Side-chain swaps in an antibody Fv against an Actinomycetota PPC domain protein

Target, a PPC domain-containing protein from Actinomycetota: MYTRKYKVNRQKVHYVKFDKDTYLLESLTEYAINNKIKTAEISFIGAVQNLNVVYFNQETKEYEDHFFDGGFEVLSGLGNITLFENKPLVHIHISVSDKDGKAFGGHLVNGTKIWLIEAIIKQPTFIGKNYINRYFDEELCLNVWND

Starting Fv, with heavy (HC) and light (LC) chains each numbered sequentially: VH: EVQLVQSGPELKKPGASVKVSCKASGYDIFIYDLNWVRQAPGQGLEWMGWIYSGLNKPTYADDFKGRFVFSLDTSVSTAYLQISSLKAEDTAVYYCERMYAYPNWGQGTLVTVSS VL: DIQVTQSPSSLSASVGDRVTITCITSTDINNRLNWYQQKPGKVPKLLISGNSFLQPGVPSRFSGSGSGTDFTLTISSLQPEDVATYYCLQGQLKSGTFGQGTKVEIK

Computed backbone of the complex, before any changes:
């Protein structure tokens, strides 16, 4: 188990509306860079014009594409921002529903085009300039929280 | 203003290695996925694969597994293509391409492999 | 591997003509098809992403259509500056395949 416990100095809460015809993960990442966000919690809802997600196959240790065309309701977008190679890595799992109410989702990747996204980003600052970092784990073949 | 600027042409012998660079100017390369594409003289475009620093590893097309390595140095906003054990058939222009939002191509890097 | 068959390999048309170029894929690609233009001696340029999304700065005479396995690039009124080779790309995260290209010339 990896754990870190930090005392919060201050917390910024961002309310962000991302515009139609922009790209979801790219916009979140650019926002994080421009606002120097190094550690945060993200949640959002809205609608997308397509969905690009991946599934990590635990047997092959490879990602599989699950790309969908067409409009979807975003039922939940949940994730975090932590550092990878000194950059803010936005890690999101998203669930959507189609016009029939069937729900599905996965690990969000680039290329998901927005209809409308309303996001809340909770950005703590910690006493002692502590941040959470990711490193490649050779056993899991994933970028995980580590020192 | 937004550009992908690639390294200059290379002349190599069979068996050598080459490293092509692709520097993002006007934006942070970490934000977007990057494709590598090649074009042999007089031929069509070949998709080689892509890289994104948020996933655990680059993805390569089947014909480019092995001798071709994509990497990223986010501290200098630069992507790299390394080709080892060069063959004459590797003679081509190599492009980097930014995908999706505001797509853009590097100017290309000619790699010539001859005895 | 997803195969892509692009046709025709070349065509010649007059200024003002309607031009169509087709790409057929071996399996349904969920409209994940891009169209590229490469003028002689130049780098390729993305015209259309996701089958139908015209890129900024691309003239409205270019359009993409089709679905499933059959996709078409249309130039509604060919202009002299449209002389180029056109490529489709089926684009998925783990797999990409360019069509063989279509060389477009003016009569």
């Amino acid at each position: 188990m990896y754990t870190r416990k930090y005392k919060v100095n201050r917390q910024k809460v961002h309310y962000v509306k991302f515009d139609k015809d922009t790209y979801l993960l790219e916009s979140l990442t650019e926002y994080a860079i421009n606002n120097k966000i190094k550690t945060a919690e993200i949640s959002f809802i809205g609608a997308v014009q397509n969905l690009n997600v991946v599934y990590f196959n635990q047997e092959t240790k490879e990602y599989e594409d699950h790309f969908f065309d067409g409009g979807f309701e975003v039922l939940s977008g949940l994730g975090n921002i932590t550092l990878f190679e000194n950059k803010p890595l936005v890690h999101i799992h998203i669930s959507v529903s189609d016009k029939d109410g069937k729900a599905f989702g996965g690990h969000l990747v680039n290329g998901t085009k927005i209809w409308l996204i309303e996001a809340i980003i909770k950005q703590p600052t910690f006493i002692g300039k502590n941040y959470i970092n990711r490193y490649f784990d050779e056993e899991l073949c994933l970028n995980v929280w580590n020192d | 203003e937004v550009q992908l600027v690639q390294s200059g042409p290379e002349l190599k012998k069979p068996g050598a290695s080459v490293k092509v660079s692709c520097k993002a100017s006007g934006y942070d390369i970490f934000i977007y996925d990057l494709n590598w594409v090649r074009q042999a003289p007089g031929q069509g475009l070949e998709w080689m694969g892509w890289i994104y620093s948020g996933l655990n590893k680059p993805t390569y097309a089947d014909d480019f597994k092995g001798r071709f390595v994509f990497s990223l140095d986010t501290s200098v906003s630069t992507a790299y293509l390394q080709i080892s054990s060069l063959k004459a058939e590797d003679t081509a222009v190599y492009y980097c391409e930014r995908m999706y939002a505001y797509p853009n191509w590097g100017q290309g890097t000619l790699v010539t492999v001859s005895s | 591997d997803i195969q892509v068959t692009q046709s025709p390999s070349s065509l010649s048309a007059s200024v003002g003509d309607r031009v169509t170029i087709t790409c057929i894929t071996s399996t349904d690609i969920n409209n994940r098809l891009n169209w590229y233009q490469q003028k002689p001696g130049k780098v390729p340029k993305l015209l259309i992403s996701g089958n139908s999304f015209l890129q900024p700065g691309v003239p409205s005479r270019f359009s993409g259509s089709g679905s499933g396995t059959d996709f078409t690039l249309t130039i509604s009124s060919l202009q002299p500056e449209d002389v180029a080779t056109y490529y489709c790309l089926q684009g998925q995260l783990k797999s990409g395949t360019f069509g063989q290209g279509t060389k477009v010339e003016i009569k």

The structures were modeled, so every effect on binding described here is a prediction, not a measurement.

The first variant combined HC G54R (CDR-H2), HC Y100S (CDR-H3) and LC L93A (CDR-L3), and came out behind its parent, the starting Fv, in the prediction. Where glycine had made little contact, HC R54 hydrogen-bonded to target T29 and N110. However, HC S100 gave up the tyrosine's packing on target Y23, N110 and G111, and LC A93 lost the leucine's hold on target V54, D65 and F67. The pose also shifted, so no single swap could be blamed.

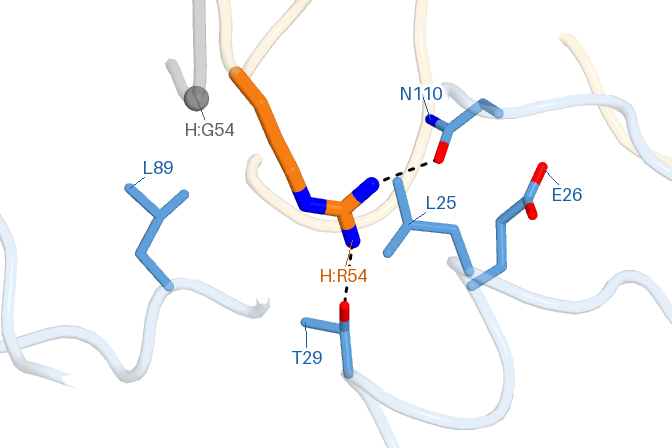
HC G54R near target L25, T29, L89 and N110, with the old side chain gray, the new one orange and target residues blue. Throughout, dashed lines are the polar contacts of just the one model drawn; a bond that most other predictions lack is treated as absent in the text.

Pairing HC Y32K (CDR-H1) with HC Y52M (CDR-H2) gave a variant that fell behind in the prediction. The lysine lay against target E26 as the tyrosine had, but formed no salt bridge despite its complementary charge. HC 52 was marginal with either side chain. These small contact changes did not explain the loss.

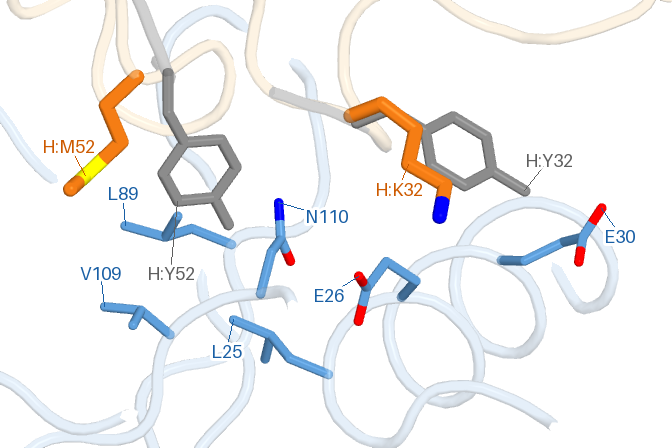
HC Y32K and Y52M with target L25, E26, E30, V109 and N110.

With HC D33A (CDR-H1), LC N31L (CDR-L1) and LC K94G (CDR-L3), the prediction came out about level, and the parent was kept. HC A33 still hydrogen-bonded to target N110, using its backbone. The LC swaps removed hydrogen bonds to target D69 and the backbone of target Y63. Those bonds may have been dispensable, or offset by new HC packing on target L25, T29 and H107.

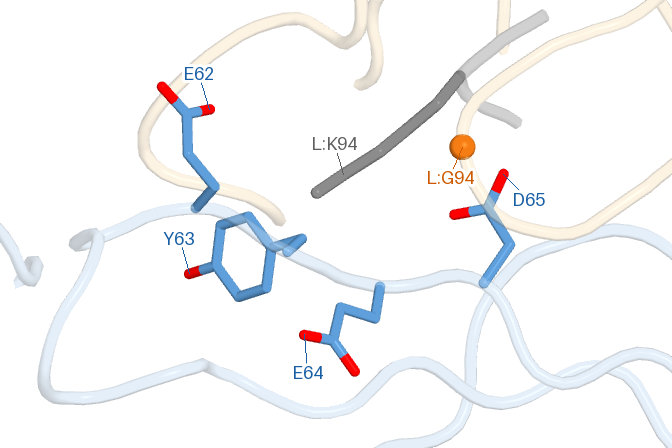
LC K94G beside target E62, Y63, E64 and D65.

HC F30Y and I31F, both in CDR-H1, together with LC L93F, came out far behind in the prediction. The parent's HC F30 had rested on target T29, K87, P88 and L89, and HC I31 on the helix bearing target E26, E30 and I33. All three swaps added bulk at occupied sites, so crowding was plausible, but the model found no reliable pose in which to check.

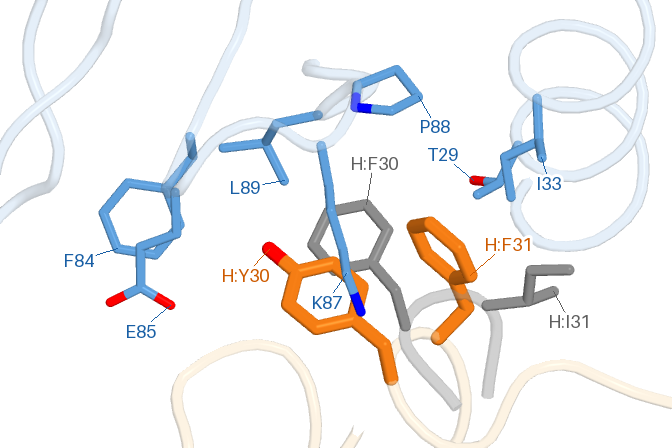
HC F30Y and I31F with target T29, I33, K87, P88 and L89.

A variant carrying HC N56R (CDR-H2) with HC Y100G and A101N (CDR-H3) came out ahead in the prediction and became the parent. HC R56 traded contacts with target F136 and C141 for a salt bridge to target D65. The alanine at HC 101 had only packed on target Y23, whereas asparagine also reached target T22 and hydrogen-bonded to target S27 and the Y23 backbone. HC G100 surrendered the tyrosine's packing, perhaps making room for its neighbor, and HC Y32 gained a hydrogen bond to target E30. The new polar pairings probably outweighed the lost packing.

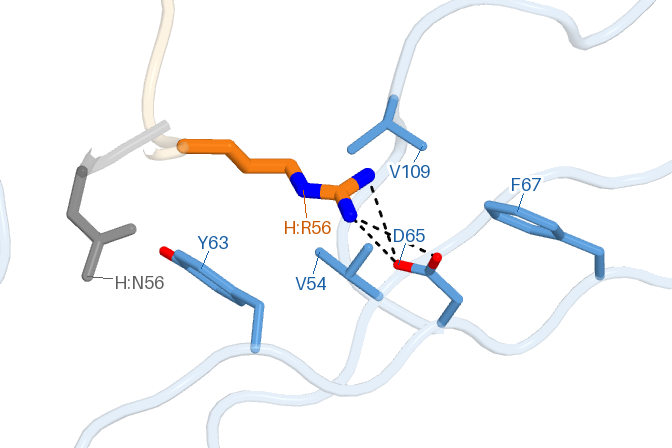
HC N56R near target Y63, D65 and F67, with the old binder laid onto the new pose.

Introducing HC F30I, D33H and N101W put the next variant far behind in the prediction. No dependable pose emerged. The swaps replaced the ring beside target P88, the carboxylate bonded to target N110 and the amide bonded to target Y23 and S27. Tryptophan was probably a poor substitute for that small polar group, although its effect was not isolated.

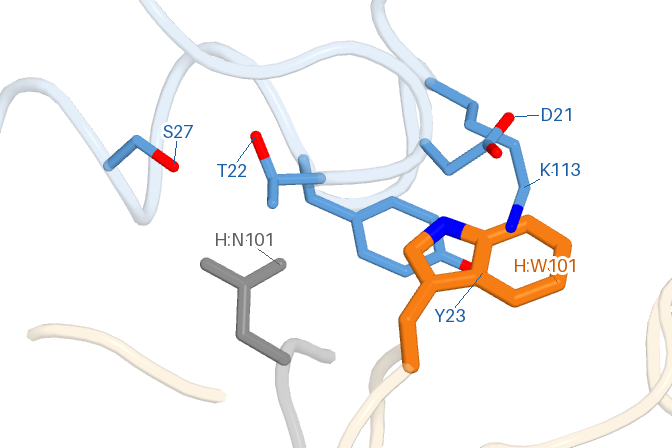
HC N101W near target T22, Y23 and S27, with the variant laid onto the earlier design's pose.

The CDR-H2 pair HC G54D and L55I trailed the parent in the prediction. The aspartate sat at the edge of target L25, L89 and L108, nonpolar surroundings that offered its charge little. HC 55 moved from target L89, H107 and N143 to target Y63. As the pose shifted, new polar contacts formed, but the LC lost its hydrogen bond to target D69 and its packing on target K113.

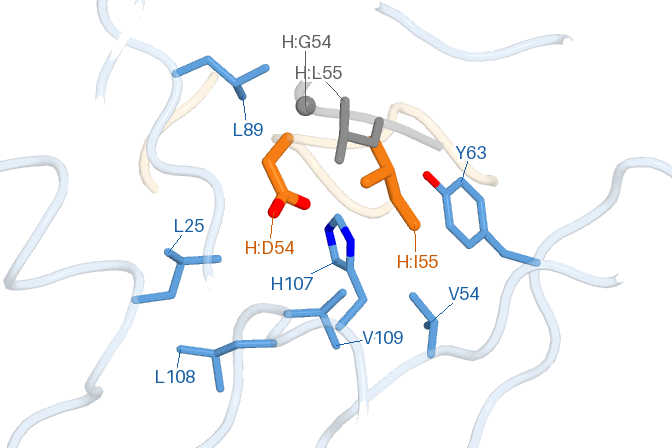
HC G54D and L55I with target L25, Y63, L89, H107 and L108.

When HC F30Y was combined with HC R56L and G100K, the prediction came out far behind. HC Y30 kept most of the phenylalanine's packing and added a hydrogen bond to the backbone of target P88. Yet HC L56 exchanged the salt bridge with target D65 for packing on target F84, HC K100 found no stable partner, and HC Y32 lost its bond to target E30. Losing the links to these acidic residues may have mattered most.

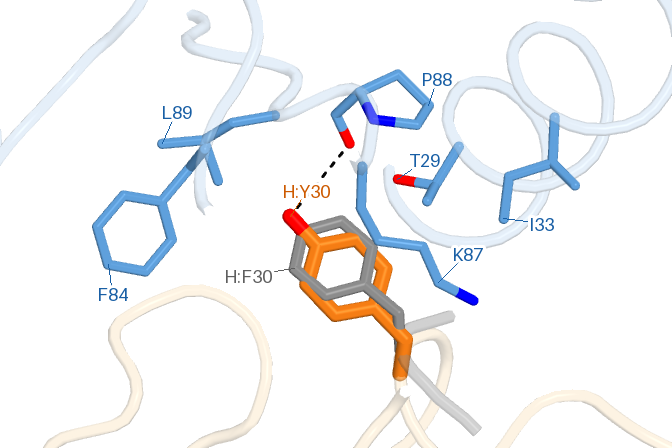
HC F30Y among target T29, K87, P88 and L89.

HC Y32F with HC Y52I also finished far behind in the prediction. Phenylalanine preserved packing on target E26 but lacked the hydroxyl that had bonded to target E30. Isoleucine lost the HC Y52 contact with target N110, and neighboring residues came away from target T29, I33 and L89. The hydroxyl was a plausible contributor, though the swaps were not separated.

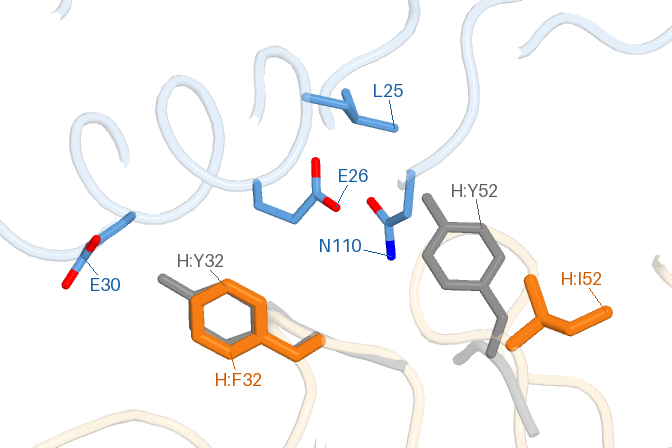
HC Y32F and Y52I with target L25, E26, E30 and N110.

Combining HC I31V with LC S52R (CDR-L2) brought a variant out ahead in the prediction, and both swaps were carried forward. The shorter valine released target I33 but stayed on target E26, T29 and E30. Serine had made no lasting contact, whereas LC R52 formed a salt bridge with target D69 and a hydrogen bond to the backbone of target Q49. The arginine's reach and charge seemed the likelier source of the gain.

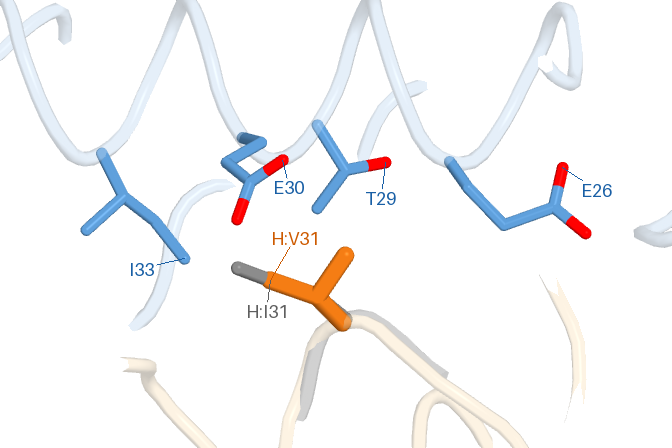
HC I31V against target E26, T29, E30 and I33.

HC G100Y, LC R32S (CDR-L1) and LC K94Y together came out behind this parent in the prediction. The restored HC Y100 again packed on target Y23, N110 and G111, but HC N101 lost its hydrogen bonds to target Y23 and S27, suggesting that the two side chains competed. LC S32 kept contact with target F67, while LC Y94 packed on target Y63 instead of bonding to its backbone.

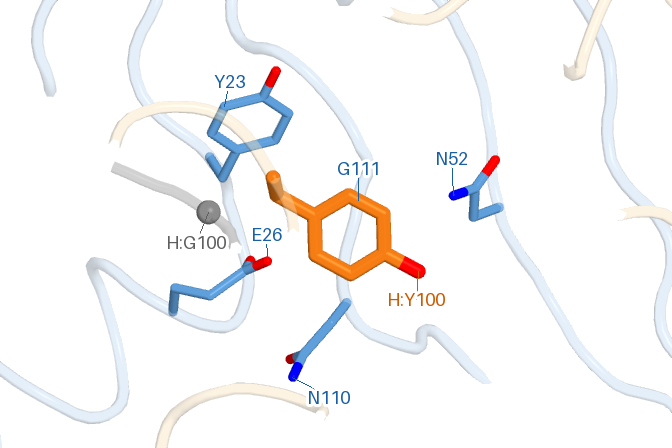
HC G100Y with target Y23, E26, N110 and G111.

The prediction was about even with the parent for HC Y52D, LC S49N (framework) and LC F53V (CDR-L2), which were not adopted. HC D52 left target N110, LC V53 lost the ring's packing on target Q49 and K113, and LC 49 still only grazed target Y23. In the shifted pose, HC W50 gained contact with target F67 and HC F30 with target I33, possibly compensating. Neither replaced aromatic appeared essential.

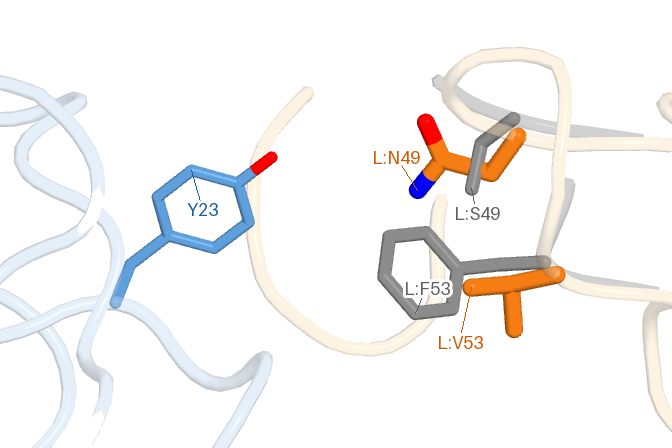
LC F53V and S49N near target Y23, with the old binder laid onto the new pose.

A variant with HC Y27S (CDR-H1), HC V31D and LC R32Y landed behind in the prediction. The arginine had packed only on target F67, while LC Y32 settled against target N52, F67, F68 and D69 and made new hydrogen bonds, including to target N50. On the other side, HC S27 lost a faint contact with target E30, HC D31 retained only target T29, and HC F30 left target T29, P88 and L89. Repulsion between HC D31 and target E26 and E30 may have outweighed the LC gains.

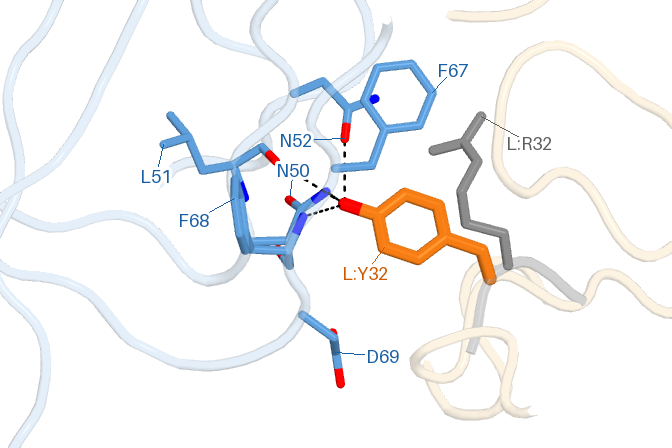
LC R32Y with target N50, L51, N52, F67, F68 and D69.

LC N31D and F53W likewise came out behind in the prediction. The aspartate replaced a hydrogen-bond donor to target D69 with a like charge. LC R52 lost its salt bridge to that residue, although LC R32 formed one, and LC W53 kept target Q49 but lost target K113. Since an earlier variant had tolerated leucine at LC 31, the added charge seemed more suspect than the missing hydrogen bond.

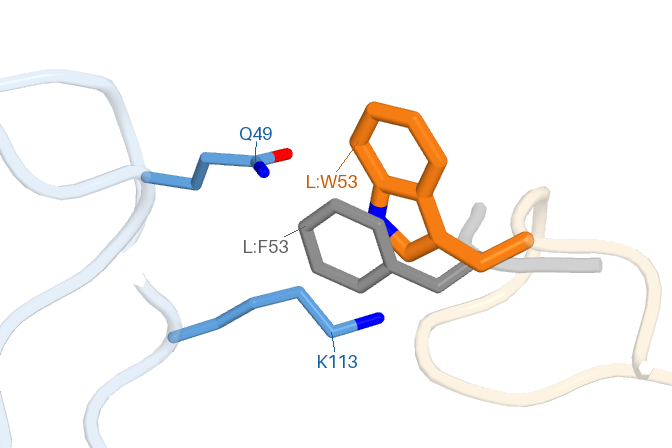
LC F53W beside target Q49 and K113.

With HC D28E (CDR-H1), HC L55I and LC Q55E (CDR-L2), the variant came out ahead in the prediction and replaced the parent. HC E28 preserved the salt bridge to target K87 and packing on target I33. The leucine at HC 55 had by then lost nearly all contact, whereas isoleucine packed on target Y63, H107 and V109. LC E55 only brushed target K113, and HC R56 returned from target E85 to D65. The new packing probably helped, but HC L55I had trailed alongside HC G54D, so any benefit seemed to depend on context.

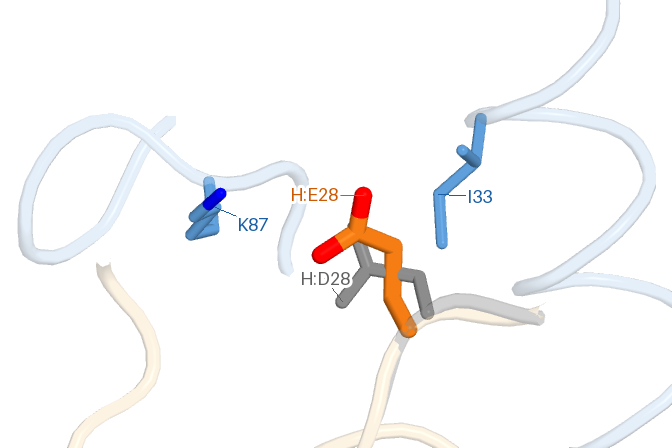
HC D28E with target I33 and K87.

This design was the best overall, far ahead of the starting Fv in the prediction and with a confidently modeled interface. It carried HC D28E, I31V, L55I, N56R, Y100G and A101N, plus LC S52R and Q55E.

Final Fv: VH: EVQLVQSGPELKKPGASVKVSCKASGYEIFVYDLNWVRQAPGQGLEWMGWIYSGIRKPTYADDFKGRFVFSLDTSVSTAYLQISSLKAEDTAVYYCERMGNYPNWGQGTLVTVSS VL: DIQVTQSPSSLSASVGDRVTITCITSTDINNRLNWYQQKPGKVPKLLISGNRFLEPGVPSRFSGSGSGTDFTLTISSLQPEDVATYYCLQGQLKSGTFGQGTKVEIK

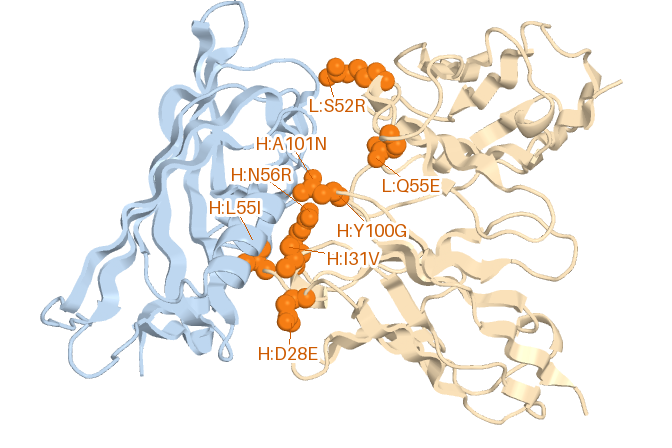
The final complex, with the target pale blue, the binder pale orange and side chains that differ from the start as orange spheres.

Because swaps always came in groups, the preferences of individual positions remained inferences. Along the target helix from E26 to I33, the predictions favored phenylalanine at HC 30, a compact aliphatic residue at HC 31 and tyrosine at HC 32 to bond with target E30. They also favored complementary charges: an acid at HC 28 for target K87, and arginines at HC 56 and LC 52 for target D65 and D69. Target Y23 and S27 suited asparagine at HC 101 with glycine beside it at HC 100, while isoleucine at HC 55 and leucine at LC 93 supplied packing around target Y63 and D65.

The predictions disfavored variants that placed acids at HC 31 or LC 31, facing the target's own carboxylates, or put charged residues in place of HC G54. The same held for those that replaced HC F30, HC Y32 or LC L93, or introduced bulky side chains at HC 100 or 101 once the asparagine was in place.